# Design review: an antibody Fv against a Methanothrix DUF3892 domain-containing protein

Target sequence: MTTDLVIIAVNYNKIKKHIENVKGSGGLIFSRQEVVNLLKSGKKITTVQGAEVSIVNVHGIEYIRTDKNSIEEDNLGELPTF

Starting Fv, with the heavy (H:) and light (L:) chains each numbered sequentially: VH: EVQLVESGGGLVKPGGSLRLSCAASGFTFKDYDMHWVRQAPGKGLEWVSSILSGDGFPYYADSVKGRFTISRDNSGNSLFLQMNSLRVEDTAVYYCARETILSSGGIREAVIDNWGQGTLVTVSS VL: QSVLTQTPSASGTPGQRVTISCSGSRSNSRLYSVYWFQQFPGAAPQLLIYRDDERLSGVPARFSGSKSDTSASLAISGLRSEDEAHYYCAAYYYGDVGMVFGGGTKVTVL

All structures and outcomes here are computational predictions, and none has been tested by experiment.

## CDR-H3 and its neighbours along the target strand

Consider H:R108→N, which is predicted to weaken binding sharply. In the starting design, this CDR-H3 arginine forms a salt bridge with E34 on a target helix, hydrogen-bonds to target N21, and both packs against target I29 and pairs with its backbone. The variant has no reliable pose. Asparagine could in principle keep the backbone pairing, so the likely loss is the long, positively charged side chain that spans strand and helix.

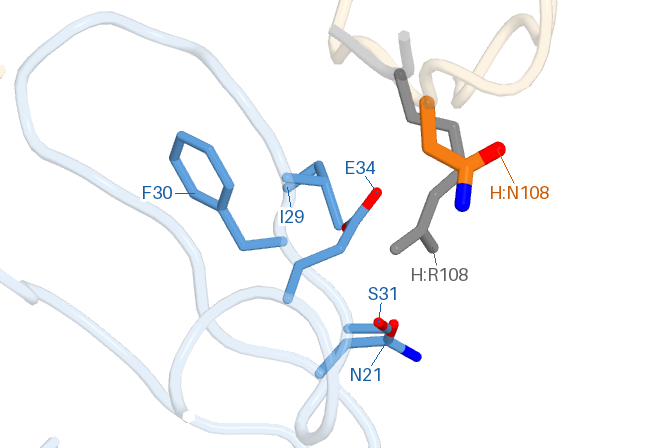
H:R108→N near target N21, I29 and E34, with the old side chain in gray, the new one in orange and target residues in blue. Each close-up shows one of several predicted models, with close polar atoms joined by dashes; the description keeps to bonds found in a majority of the models.

Carrying H:A110→G/L:Y94→S, the binder is expected to bind far worse than the starting design, which remains the current lead. H:A110 makes a backbone-to-backbone hydrogen bond with target G27, while L:Y94 in CDR-L3 only grazes target T3. The variant cannot be placed with confidence. Glycine may loosen a stretch of CDR-H3 that must hold its shape to pair with the target, and serine removes a large ring that may support CDR-L3. Either could be responsible.

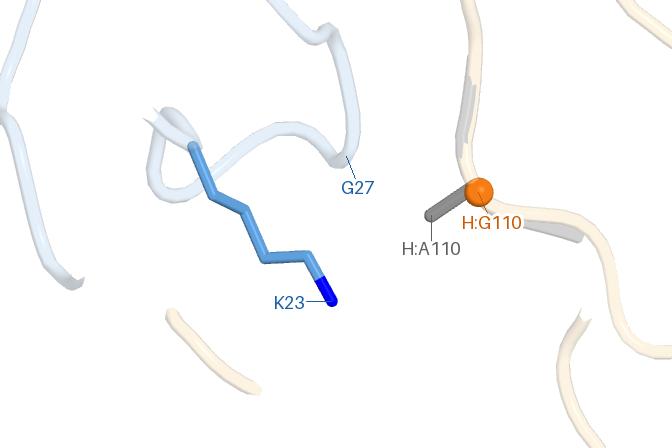
H:A110→G with target K23 and G27.

Predicted affinity following H:E109→Q/L:S33→N turns out higher, and this variant becomes the current lead. H:E109 rested against target L28, whereas the glutamine hydrogen-bonds to the backbone of target G26 and G27. In CDR-L1, L:S33 hardly reached target G26 and L28, but the asparagine bonds to the G26 backbone and packs against L28. H:A110 also settles against target G27, while L:Y32 loses its packing on G26.

Glycines leave their backbone exposed, and a side-chain amide can donate a hydrogen bond to a backbone carbonyl, which a carboxylate cannot. That plausibly explains the gain, although its division between the mutations is unknown.

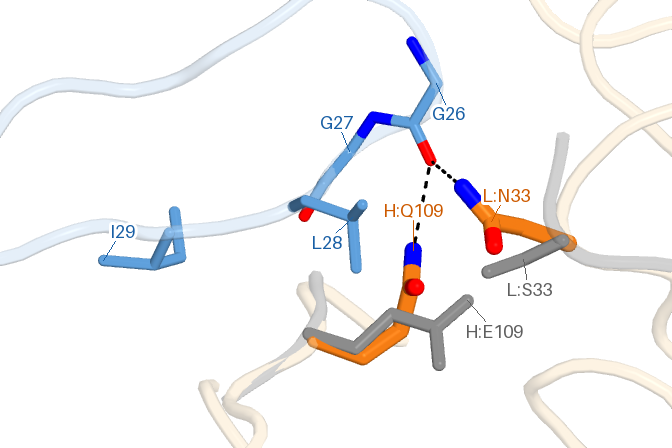
H:E109→Q/L:S33→N beside target G26, G27, L28 and I29.

Consider H:Y59→F/H:R108→I, which is predicted to bind much more weakly than the current lead. H:Y59 in CDR-H2 hydrogen-bonded to the backbone of target I8 in the starting design, but in the lead it only brushes I8 and P80. Isoleucine at H:108 offers a hydrophobic surface for target I29, yet cannot replace arginine's polar bonds to N21 and E34. No dependable pose emerges. The earlier asparagine result makes the arginine the stronger suspect, without clearing H:Y59→F.

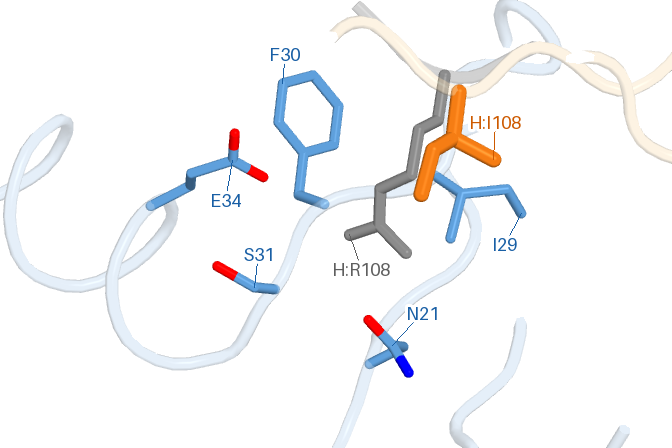
H:R108→I with target N21, I29 and E34.

Carrying H:I101→D/L:Y35→S, the binder is modelled as far weaker than the current lead and has no well-defined pose. H:I101 in CDR-H3 packs against target I29, and aspartate would put a charge against that hydrophobic side chain. L:Y35 has only marginal contact with target G26, but shrinking it to serine could remove support between the binder's own loops. Both explanations are plausible, and the pair does not separate them.

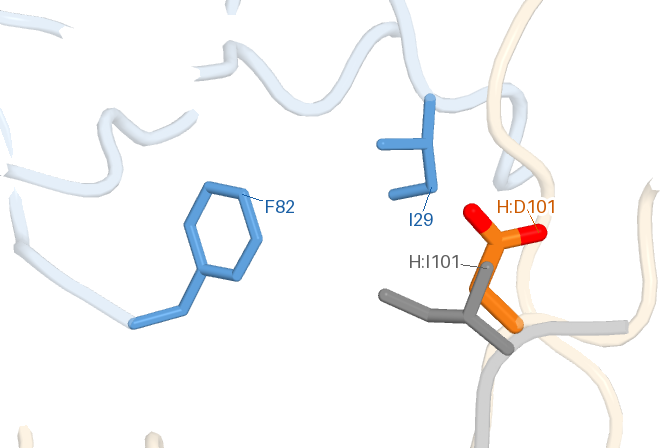
H:I101→D near target I29 and F82, with the variant laid onto the earlier design's pose.

## CDR-H2 and the target's C-terminal tail

Computed affinity following H:L52→T/H:F57→Y turns out far lower than the current lead's. H:L52 packs against target P80 and T81, and threonine exchanges that packing for a hydrogen bond to the T81 backbone. Tyrosine at H:57 lies against P80 much as phenylalanine did. Nearby, H:G54 and H:D55 lose their backbone-to-backbone bonds with T81, and H:D55 no longer packs on P80.

The new bond, and some added packing of H:Q109 on target L28, apparently do not offset a loosened hold on the tail. Leucine may help seat the tail for backbone pairing, though an effect of the tyrosine hydroxyl cannot be excluded.

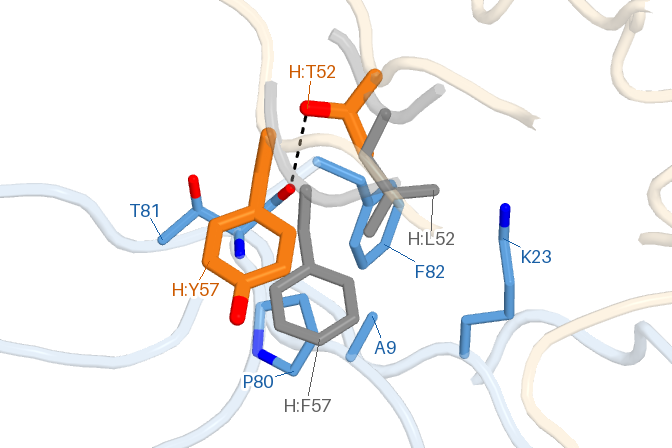
H:L52→T/H:F57→Y with target P80, T81 and F82.

Consider H:G54→R/H:Q109→E, which is expected to reduce binding greatly. H:G54 pairs its backbone with target T81, and arginine may crowd this turn or disfavor a conformation that glycine adopts easily. Glutamate at H:109 removes the amide that bonds to target G26 and G27. The variant has no trustworthy pose. Since the starting design docks with H:E109, the reversion seems unlikely to explain the whole loss, but H:G54→R is not tested alone.

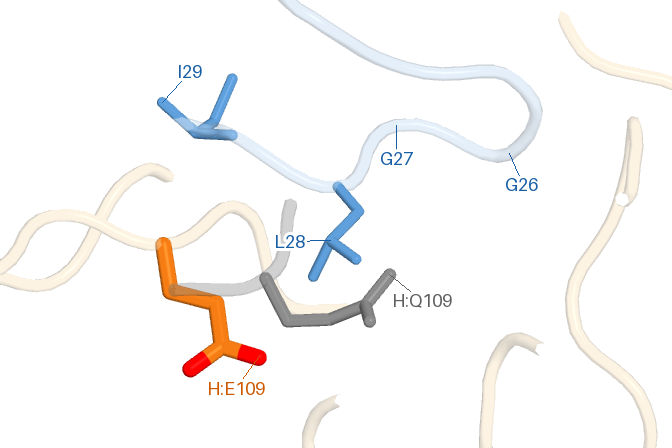
H:Q109→E beside target G26, G27, L28 and I29.

## CDR-L3 and the adjoining CDR-H3 loop

Carrying L:Y92→D, the binder is predicted to bind worse than the current lead. The CDR-L3 tyrosine lies across target G26 and G27. Aspartate still touches G26 and makes a hydrogen bond to the G27 backbone, but H:Q109 loses its own bond to G27 while gaining packing on target L28. One polar contact is thus traded for another, and the ring is gone. A flat aromatic face probably suits this glycine surface better than a small charged group.

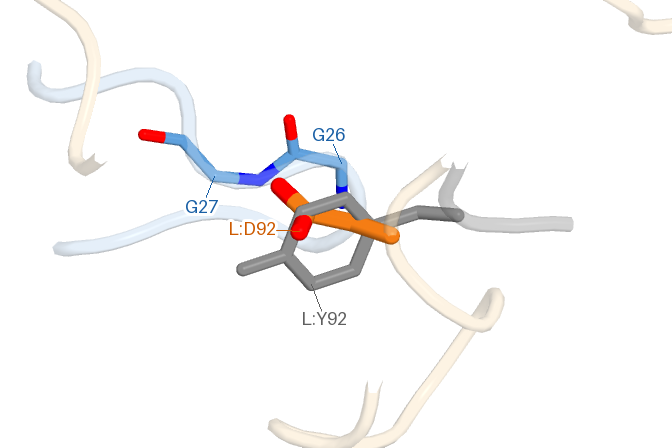
L:Y92→D with target G26 and G27.

Modelled affinity following H:G106→L/H:R108→I turns out far lower. H:G106 sits at the fringe of target E34, where leucine would add hydrophobic bulk beside a charge and might strain CDR-H3. Isoleucine again removes the side chain that bonds to target N21 and E34, and the pose is again uncertain. This reinforces the case for H:R108 but says little about H:G106 itself.

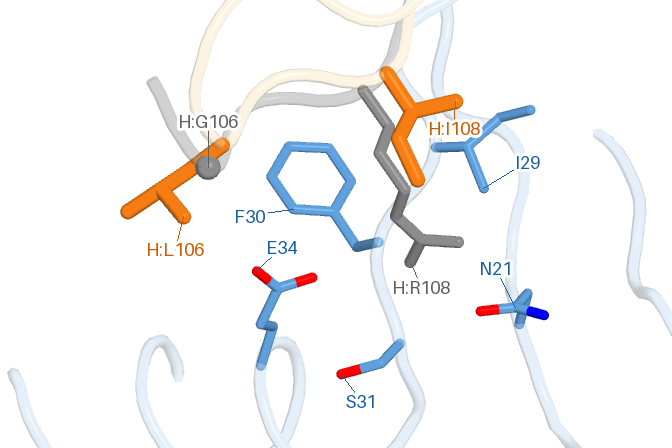
H:G106→L/H:R108→I with target N21, I29 and E34.

Consider L:D96→S, which is predicted to improve binding and becomes the current lead. The aspartate has no stable contact with the target, and serine only skims target I8. The clearer change is next door, where the backbone of L:G95 gains a hydrogen bond to target S25, while L:N33 gives up its packing on target L28. Removing an unpaired charge near a hydrophobic residue may let CDR-L3 settle more comfortably, so the benefit appears to be indirect.

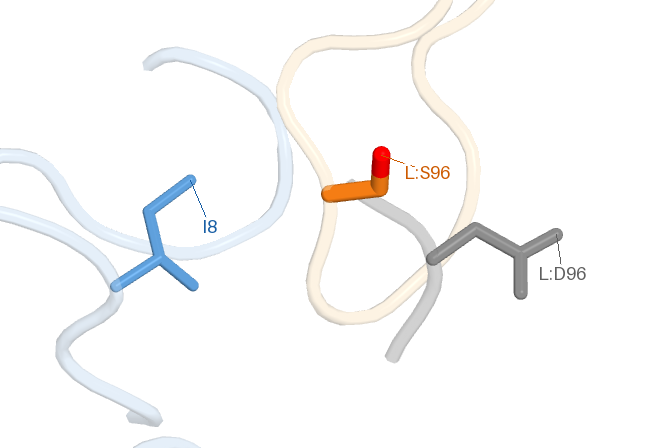
L:D96→S near target I8, with the old binder laid onto the new pose.

Carrying L:Y94→F, the binder is expected to bind less well than the current lead. L:Y94 now packs against target V6, and phenylalanine keeps that contact, while L:N33 regains packing on target L28. The contacts do not explain the decline. Because the hydroxyl is the only chemical difference, it may help with solvation or with the shape of the loop.

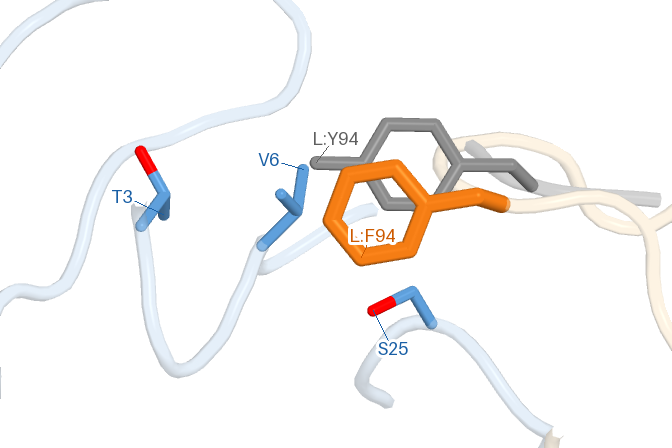
L:Y94→F with target T3, V6 and S25.

Predicted affinity following L:Y92→K/L:S96→F turns out lower than the current lead's. Lysine still lies against target G26 and G27, and phenylalanine, despite its size, gets no more purchase on target I8 than serine did. The bond from L:G95 to target S25 disappears. A flexible lysine may cover the glycines less well than a ring, in keeping with the aspartate result, but bulk at L:96 could also be disturbing the loop.

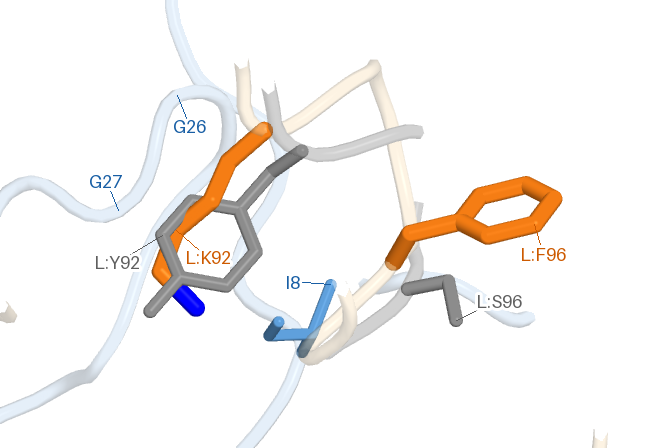
L:Y92→K/L:S96→F with target I8, G26 and G27.

## Around target P80 and K23

Consider H:L52→I/H:S53→I, which is computed to weaken binding severely. H:L52 packs on target P80 and T81, and H:S53 makes only glancing contact with T81 and F82. The variant yields no convincing pose. Adjacent β-branched side chains may distort the CDR-H2 turn that pairs with the tail. Threonine, tried earlier at H:52, is also β-branched, which hints that leucine's shape matters, although neither replacement is made on its own.

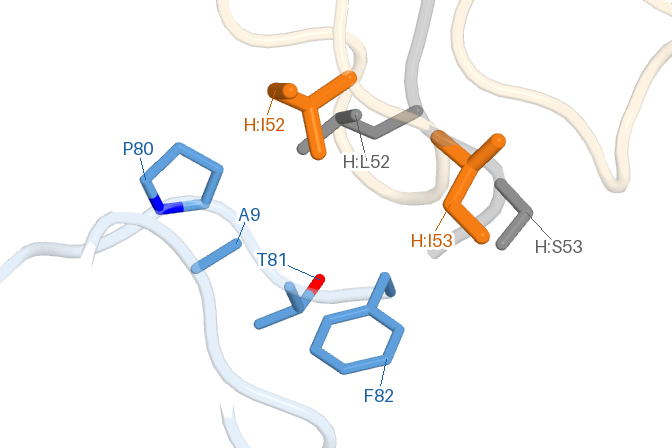
H:L52→I/H:S53→I with target P80, T81 and F82.

Carrying H:E99→Q/L:V97→I, the binder is predicted to bind far worse than the current lead, and its placement becomes unreliable. H:E99 in CDR-H3 forms a salt bridge with target K23, as does H:D33 in CDR-H1. Glutamine keeps the size but removes the charge. L:V97 in CDR-L3 sits just at the edge of target I8 and K23, where isoleucine could crowd the lysine. The missing salt bridge is the more obvious cause, though it is not isolated.

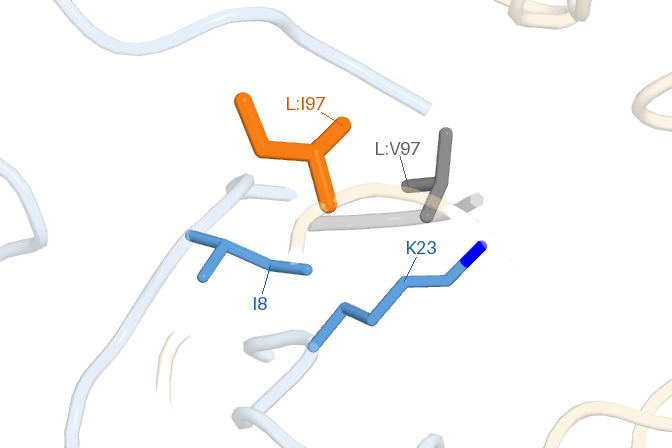
L:V97→I near target I8 and K23, with the variant laid onto the earlier design's pose.

Computed affinity following H:F57→H/L:Y93→H turns out higher, making this variant the current lead. Histidine at H:57 keeps a ring against target P80. L:Y93 in CDR-L3 had only a faint contact with target S25, and its replacement has no persistent target contact. A hydrogen bond from H:D55 to target T81 is lost, as is the one from L:G95 to S25. These contacts do not account for the improvement, and neither histidine can be credited alone.

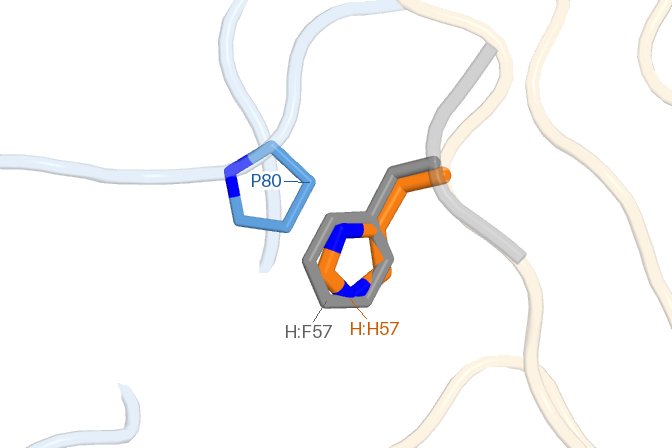
H:F57→H with target P80.

## The assembled interface

The best design overall carries H:F57→H/H:E109→Q/L:S33→N/L:Y93→H/L:D96→S. It is predicted to bind far better than the starting Fv, with a confidently modelled interface.

Final sequence: VH: EVQLVESGGGLVKPGGSLRLSCAASGFTFKDYDMHWVRQAPGKGLEWVSSILSGDGHPYYADSVKGRFTISRDNSGNSLFLQMNSLRVEDTAVYYCARETILSSGGIRQAVIDNWGQGTLVTVSS VL: QSVLTQTPSASGTPGQRVTISCSGSRSNSRLYNVYWFQQFPGAAPQLLIYRDDERLSGVPARFSGSKSDTSASLAISGLRSEDEAHYYCAAYHYGSVGMVFGGGTKVTVL

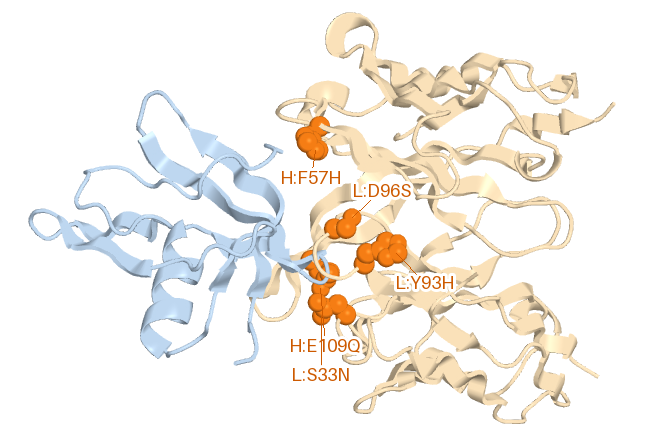
The whole final complex, with the target in pale blue, the binder in pale orange and side chains that differ from the start as orange spheres.

## What this target wants from a binder

The predictions favor a CDR-H3 that pairs its backbone with target G27 and I29, through H:A110 and H:R108. The best-supported side-chain requirement is arginine at H:108, which reaches target N21 and E34; every variant with asparagine or isoleucine there is predicted to be far weaker. Hydrophobic H:I101 covers target I29, and acidic H:D33 and H:E99 meet target K23. Keeping these is prudent, though H:I101 and H:E99 are changed only in pairs and H:D33 not at all.

Around target G26 and G27, the models prefer neutral amides at H:109 and L:33 to bond with the exposed backbone, and tyrosine at L:92 to cover it. Elsewhere in CDR-L3, they favor tyrosine over phenylalanine at L:94, against target V6, and a small uncharged serine at L:96. At the target's tail, they favor H:L52 and a ring at H:57 against P80, with H:G54 and H:D55 pairing with the T81 backbone. Histidines at H:57 and L:93 are supported only as a pair.

The predictions argue against a charge at L:92 and, more tentatively, against β-branching or extra bulk at H:52 to H:54, glycine at H:110, and a charge facing target I29. They also caution against judging a mutation by a new hydrogen bond alone, since variants that gain one while giving up packing or a neighbour's bond can still be predicted to bind worse.